# Design review: a minibinder against a family 32 glycosyl hydrolase domain protein

The target was a glycosyl hydrolase family 32 N-terminal domain-containing protein from Rhodoferax sp. AJA081-3, possibly just one domain of it. The site was a surface of β-strands and adjoining loops, rich in aromatic and aliphatic side chains.

Target sequence: MYNIKYAESTNGLEWKREPHIAVDFKDGEKGGIARPSIIKENGIYRMWYTYRGASDYRTNKAHSYRIGYAESTDGKTFTRMDERVGIDISECGWDDVMITYPHVIKHNDTYYMFYNGNGFGKTGLGYATMKAE

Starting 68-residue binder: HEERRLARLSANGRYNDSENGFYPHSAEKSARQMLEDLRPLAAEFKRDGDYESLRTLMSLIRSVEAQQ

Co-folded model of the target and the binder:
């Protein structure tokens, strides 16, 4: 079972590293710990993170970088729920190989996710929305 | 538009419906179209005093402007 170690920097500020943040990865996956985004709301921690396949992610689009989702009640052990993230790579265009590095904020009952396209953002950044409630 | 994306989402099993998951806007929008959406939102964050969210949004806006 693989763990994500929490390390996050916002606006150039360094955050204190948390001792245990765990997300269960399937065999053959490796999570890149790259700026997981966490929102605490109504007693629930919601985390968006980046993951990929272990070995062939450079040549096999089925295993290239994706954005996952997990929840926690204590902010330390997260349960993976990737089916709830809502986004995947596109069929063609700026993000048709990989998506990475989600940054999620909430404003007026709307969640905004900012994320990188192909090449860890070589093709630029994009955004997505999700309604709260 | 959202209906087309929802239909495509279920084929992958990674998308949820729009109420339970993120809907991506940038897959179909140019940098210009994104700025037309994002700049009014920045004005809204400023008006509401949500300066932390505004700072993040302005970072995105500057990155999109640099893509042009």
């Amino acid at each position: 079972m693989y763990n994500i170690k929490y390390a996050e920097s916002t606006n150039g500020l360094e955050w204190k590293r948390e001792p245990h943040i765990a997300v269960d990865f399937k065999d053959g996956e490796k999570g890149g710990i790259a700026r997981p985004s966490i929102i605490k709301e109504n007693g629930i921690y919601r985390m968006w993170y980046t993951y990929r396949g272990a070995s062939d992610y450079r040549t096999n689009k089925a295993h290239s970088y994706r954005i996952g989702y997990a929840e926690s009640t204590d902010g330390k052990t997260f349960t993976r729920m990737d089916e709830r993230v809502g986004i995947d790579i596109s069929e063609c265009g700026w993000d048709d190989v990989m998506i990475t590095y989600p940054h999620v904020i909430k404003h007026n009952d709307t969640y905004y996710m900012f994320y990188n396209g192909n090449g860890f953002g070589k093709t630029g950044l994009g955004y997505a929305t999700m309604k709260a409630e | 538009h959202e209906e087309r994306r929802l239909a495509r989402l279920s084929a992958n099993g990674r998308y949820n419906d729009s109420e339970n998951g993120f809907y991506p806007h940038s897959a179909e929008k140019s940098a210009r179209q994104m700025l037309e959406d994002l700049r009014p939102l920045a004005a809204e964050f400023k008006r509401d005093g949500d300066y932390e969210s505004l700072r993040t949004l302005m970072s995105l806006i500057r990155s999109v402007e640099a893509q042009q």

All structures and binding changes described here were computed by prediction, not measured.

In the starting model, a long binder loop laid Phe22 in a largely hydrophobic patch and paired its backbone with target Tyr127 and Thr129. The binder's second and third helices covered target Ile105, His107, Tyr112 and Phe114. Each design was compared with its parent sequence, meaning the best one up to that point.

## The long loop and its flanks

The first design, p.Asn16Ala, was predicted to be probably indistinguishable in binding from the parent sequence. Binder Asn16, in the long loop, had no lasting contact with the target, and alanine only grazed target Gly86. The amide apparently contributed little, and the substitution was not kept.

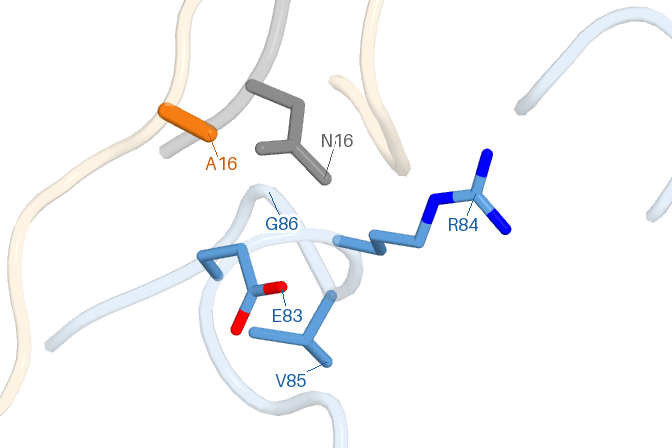
Close-up of p.Asn16Ala with target Glu83, Arg84, Val85 and Gly86, showing the old side chain in gray, the new one in orange and target residues in blue. Dashes in these pictures mark polar contacts in a single prediction; the description keeps to bonds found in a majority of the models.

With p.Lys29Glu, modelled binding came out weaker than for the parent sequence. Binder Lys29, late in the loop, had hydrogen-bonded to target Tyr127, whereas the glutamate design could not be placed reliably on the target. A shorter, oppositely charged side chain may have been unable to keep that bond.

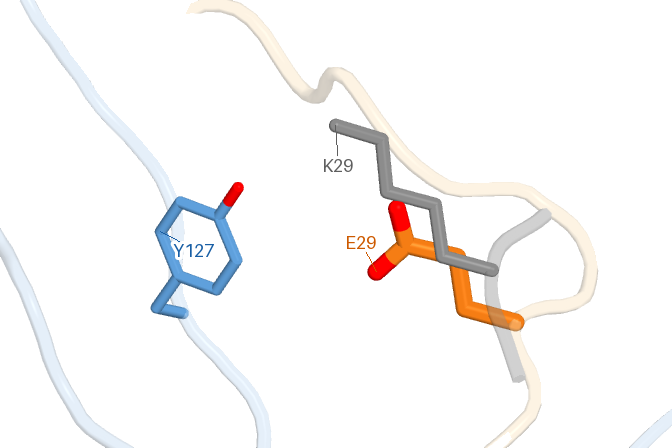
The p.Lys29Glu design laid onto the parent's pose, beside target Tyr127.

In the predictions, p.Lys29Phe also appeared to compromise binding, again leaving the binder's placement uncertain. Phenylalanine could in principle stack with target Tyr127, but it lacks lysine's hydrogen-bonding tip. Since both an acid and an aromatic ring fared worse, losing the long, positively charged donor was a likelier cause than charge reversal alone. Lys29 stayed.

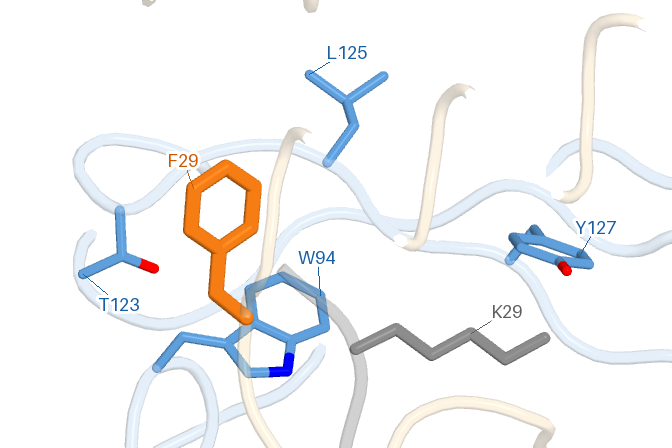
The p.Lys29Phe design laid onto the parent's pose, with target Trp94, Thr123, Leu125 and Tyr127.

Placing p.Asn20Leu in the binder was expected to leave affinity about intact. The loop asparagine had brushed target Arg84 and Met130, and leucine found no steady partner. Extra hydrophobic surface seemed to offer nothing without a place to bury it, and the design was set aside.

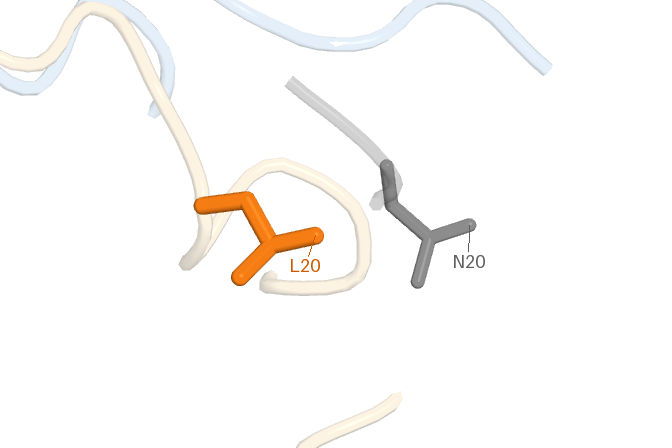
The p.Asn20Leu site, with the parent laid onto the new pose and no target residue near enough to draw.

For p.Tyr15Val, the prediction was binding probably no different from that of the parent sequence. Binder Tyr15 had only skimmed target Glu83 and Gly86, and the smaller valine made no persistent contact. The ring was apparently no anchor, though it remained in place.

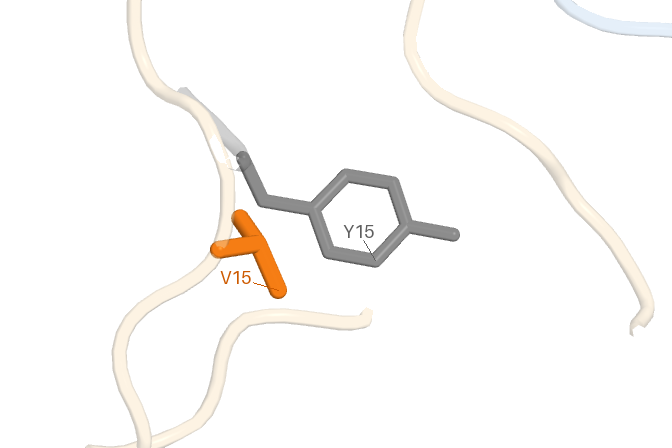
The p.Tyr15Val site, with the parent overlaid on the new pose and no target residue in drawing range.

With p.Arg14Ser, computed binding came out about equal to that of the parent sequence. Serine gave up the loop arginine's contact with target Asp88. Elsewhere, binder Leu57 traded target Phe114 for Ile105, and binder Thr56 lost touch with target His103. The arginine looked dispensable, but serine was not adopted.

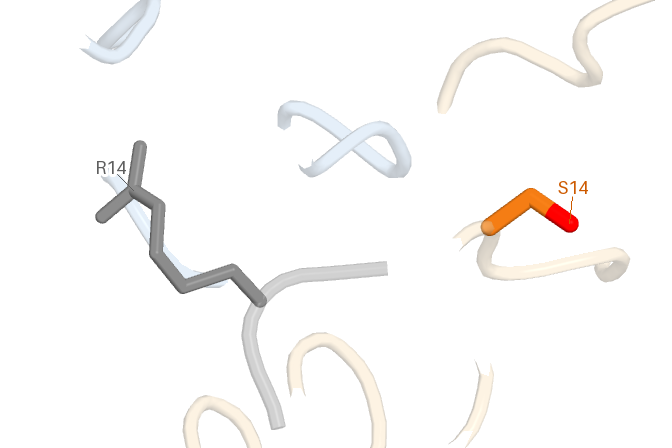
The p.Arg14Ser site, with the parent laid onto the new pose and no target residue close enough to show.

## The loop's centre and the helices

The combination p.Arg8Lys/p.Pro24Leu/p.Ser53Asp appeared to compromise predicted binding severely, and no dependable pose emerged. Binder Arg8, in the first helix, had made no steady contact. Pro24 in the loop had lightly touched target Ile87, Tyr115, Tyr127 and Ala128, while Ser53 in the third helix had grazed target Ile105 and Lys106. Losing proline's rigidity or putting a charge beside Ile105 could each have hurt, but the effects could not be separated. None of the substitutions was kept.

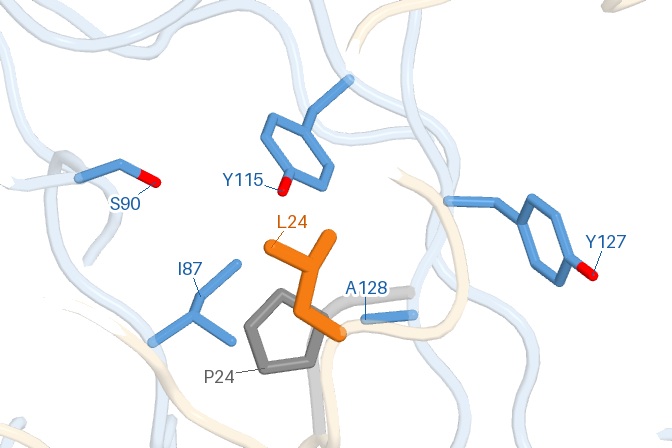
Close-up of p.Pro24Leu with target Ile87, Ser90, Tyr115, Tyr127 and Ala128.

Introducing p.Phe22Leu/p.Ser26Val/p.Leu57Ile was expected to lower affinity greatly, and this binder could not be positioned with confidence either. Binder Phe22 had nestled among target Trp48, Val104, Tyr111, Tyr112, Met113, Ala128, Thr129 and Met130. Binder Ser26 had hydrogen-bonded to the backbone of target Tyr127, and Leu57, in the third helix, had rested against target Phe114. Leucine might have underfilled the aromatic ring's site, valine lacked the hydroxyl, and isoleucine moved a branch point. Any of these could have contributed, and all were dropped.

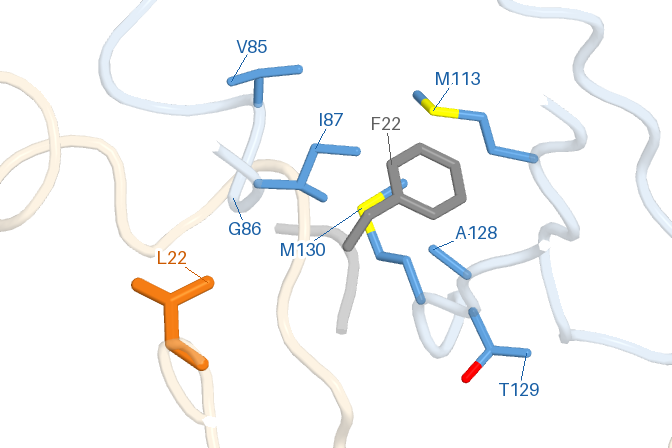
Close-up of p.Phe22Leu laid onto the parent's pose, with target Val85, Gly86, Ile87, Met113 and Ala128 to Met130.

The design p.Arg14Lys/p.Thr56Val/p.Leu60Arg was predicted to be probably tighter than the parent sequence, and replaced it. In the third helix, Val56 kept threonine's contacts with target His103 and Ile105 and added Phe114, so exchanging a hydroxyl for a methyl plausibly suited this nonpolar patch. Binder Arg60 lay against target Phe114 as leucine had, something arginine's long aliphatic stem allows. In the loop, Lys14 did not maintain the contact with target Asp88. The gain could be credited only to the set as a whole.

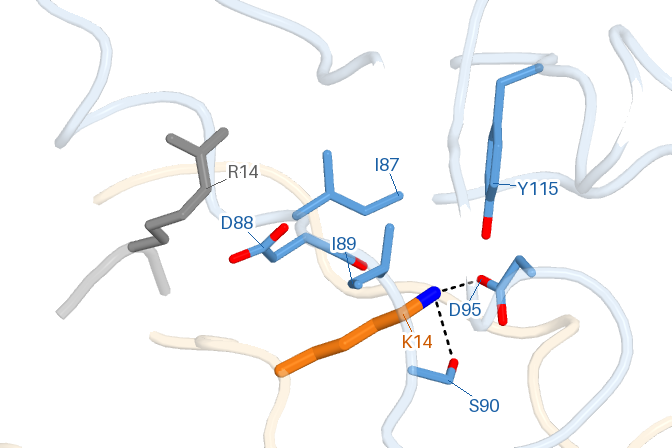
Close-up of p.Arg14Lys, with the parent laid onto the new pose, near target Ile87 to Ser90, Asp95 and Tyr115.

## The second helix and target Tyr127

With p.Met34Leu, modelled binding came out stronger than for the parent sequence, and the substitution was carried forward. Binder Met34 had stretched across target Leu125, Gly126 and Tyr127, whereas leucine met only Tyr127 and the binder shifted its position. The narrower contact did not itself explain the gain, although a less flexible side chain may have settled more readily against the ring.

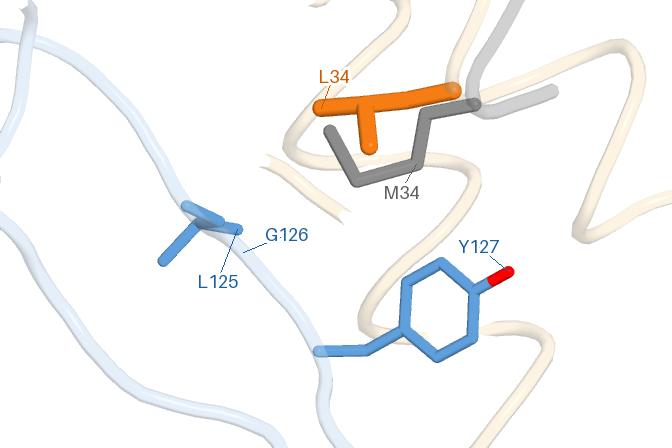
Close-up of p.Met34Leu with target Leu125, Gly126 and Tyr127.

By prediction, p.Asp37Phe appeared to compromise binding badly, and it was rejected. Binder Asp37 had both leaned against target Tyr127 and hydrogen-bonded to it. Phenylalanine preserved the contact but lost the bond, which suggested that this tyrosine needed a polar partner as well as nonpolar cover for its ring.

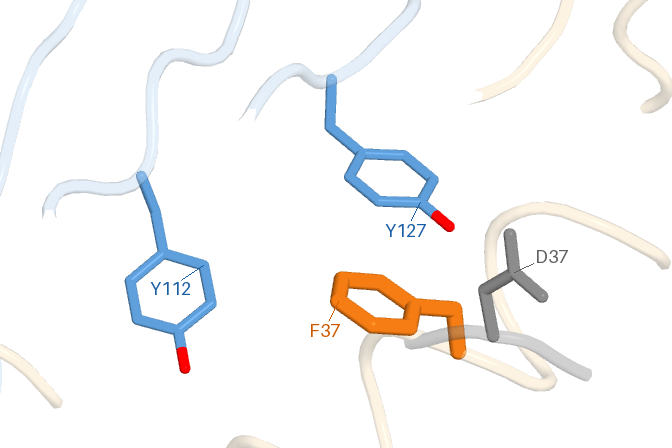
Close-up of p.Asp37Phe with target Tyr112 and Tyr127.

## The first helix and the loop's proline

The substitution p.Arg5His in the first helix was expected to leave affinity essentially unchanged. Binder Arg5 had hydrogen-bonded to the backbone of target Ala62 while sitting near the like charge of target Arg66. Histidine made no steady contact, and binder Gln67 gained a hydrogen bond to the backbone of target Gly121. The exchanged bonds and relieved repulsion may have balanced out, and Arg5 was retained.

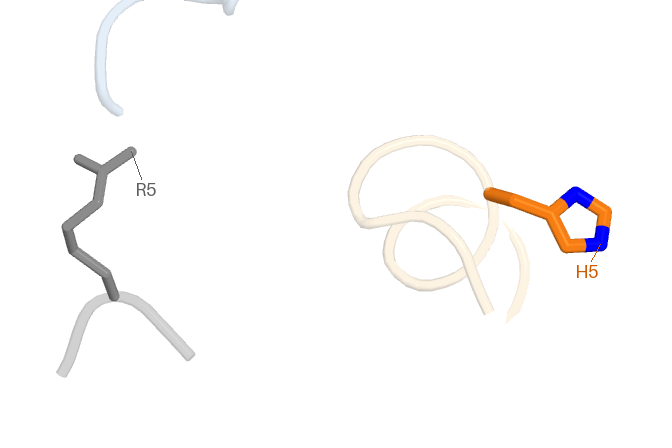
The p.Arg5His site, with the parent laid onto the new pose and no target residue near enough to appear.

For p.Pro24Phe, predicted binding was probably far looser than for the parent sequence. Binder Pro24 had by then settled against target Ile87, and phenylalanine reached Tyr115 and Ala128 as well. The binder shifted and its Arg60 gained a hydrogen bond to target Asn116, but its Phe22 lost packing against target Tyr112, as did its Ser26 against target Trp94. Added bulk or lost backbone restraint had plausibly unseated the neighbouring residues, so more local contact did not mean a better fit. Proline stayed.

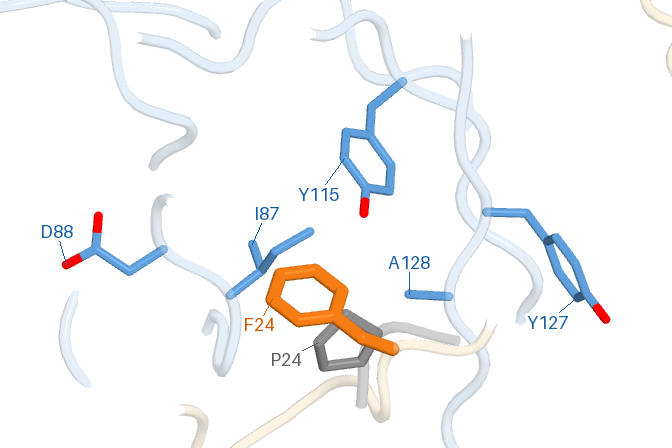
Close-up of p.Pro24Phe with target Ile87, Asp88, Tyr115, Tyr127 and Ala128.

## The tip of the third helix

With p.Gln67Leu, computed binding came out stronger, and this design became the parent sequence. Binder Gln67 had only brushed target Gly121, Gly124 and Leu125, while leucine sat firmly against Gly124 and Leu125. Binder Arg60 also gained contact with target Leu125 and a hydrogen bond to target Asn116. A nonpolar side chain seemed a better match for this glycine and leucine surface, and may have helped seat the helix.

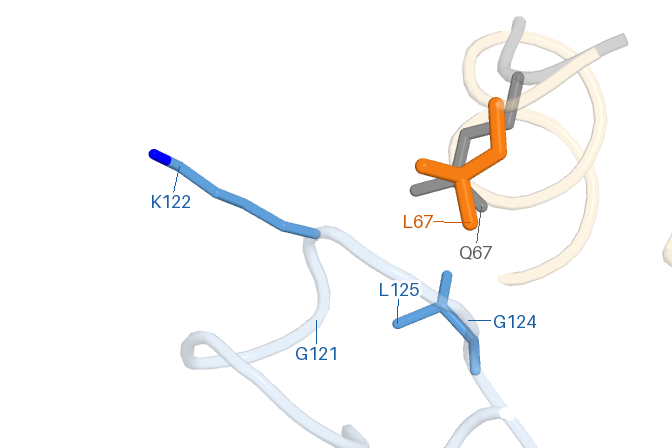
Close-up of p.Gln67Leu with target Gly121, Lys122, Gly124 and Leu125.

## The loop along target Thr129 and Trp94

In the models, p.His25Arg appeared to boost binding, and it was kept. Like histidine, arginine paired its backbone with target Tyr127, lay along Tyr127, Ala128 and Thr129, and hydrogen-bonded to Thr129. Next to it, binder Ser26 moved its packing from target Trp94 to Tyr127. With the contacts at position 25 unchanged, the reason for the gain remained unclear.

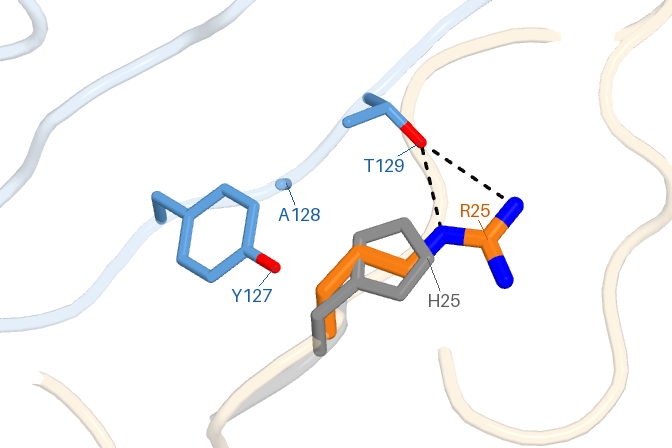
Close-up of p.His25Arg with target Tyr127, Ala128 and Thr129.

Adding p.Ala27Ser to the binder was expected to leave affinity much as it was. Serine preserved the backbone hydrogen bond to target Trp94 and added a bond to target Ser90, while binder Pro24 regained packing against target Ile87. The new bond may only have repaid the cost of taking the hydroxyl out of water. The substitution was not carried forward.

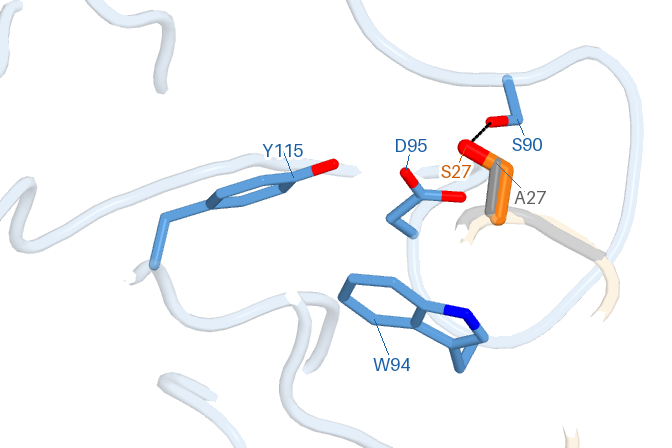
Close-up of p.Ala27Ser with target Ser90, Trp94, Asp95 and Tyr115.

## The interface as a whole

The best design carried p.Arg14Lys/p.His25Arg/p.Met34Leu/p.Thr56Val/p.Leu60Arg/p.Gln67Leu. It was predicted to bind far better than the starting binder, and its interface was modelled with confidence.

Final binder sequence: HEERRLARLSANGKYNDSENGFYPRSAEKSARQLLEDLRPLAAEFKRDGDYESLRVLMSRIRSVEALQ

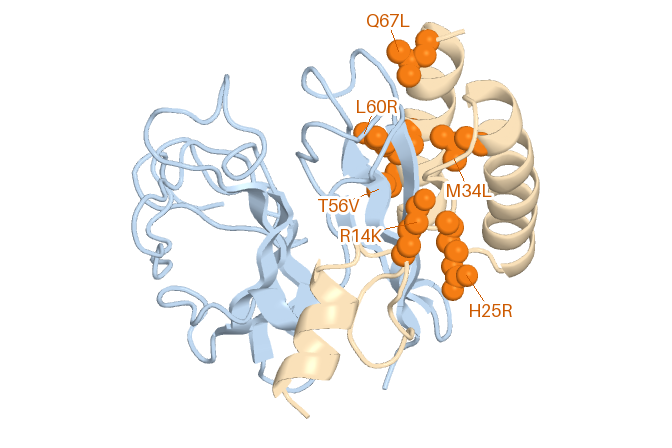
The whole final complex, with the target in pale blue, the binder in pale orange and side chains that differ from the start as orange spheres.

The predictions favored a binder loop that set an aromatic Phe22 into the hydrophobic patch and paired the backbone of positions 23 and 25 with target Thr129 and Tyr127. The preferred loop had proline at 24, arginine at 25 and serine at 26, although Phe22 and Ser26 were never changed alone. Around target Tyr127, the models preferred leucine at binder position 34 and a hydrogen-bonding aspartate at 37. Lysine at 29 outperformed both replacements, though it was no longer among the final design's main contacts.

Further along the second helix, the favored design kept hydrophobic Leu41 and Phe45 against target Tyr112, with Asp48 and nearby Asp50 hydrogen-bonded to target His107, all positions that went untested. Its third helix presented nonpolar Val56 and Leu57 to target Phe114, and Val64 and Leu67 to target Leu125. Binder Arg60 spanned both patches and hydrogen-bonded to target Asn116 and the backbone of Tyr115.

The single substitutions tried at binder positions 5, 14, 15, 16, 20 and 27 made little predicted difference. The predictions argued against a bulky replacement for Pro24 and against removing the polar partners of target Tyr127. They favored added hydrophobicity where it met a nonpolar surface and left the loop's fit and those hydrogen bonds intact.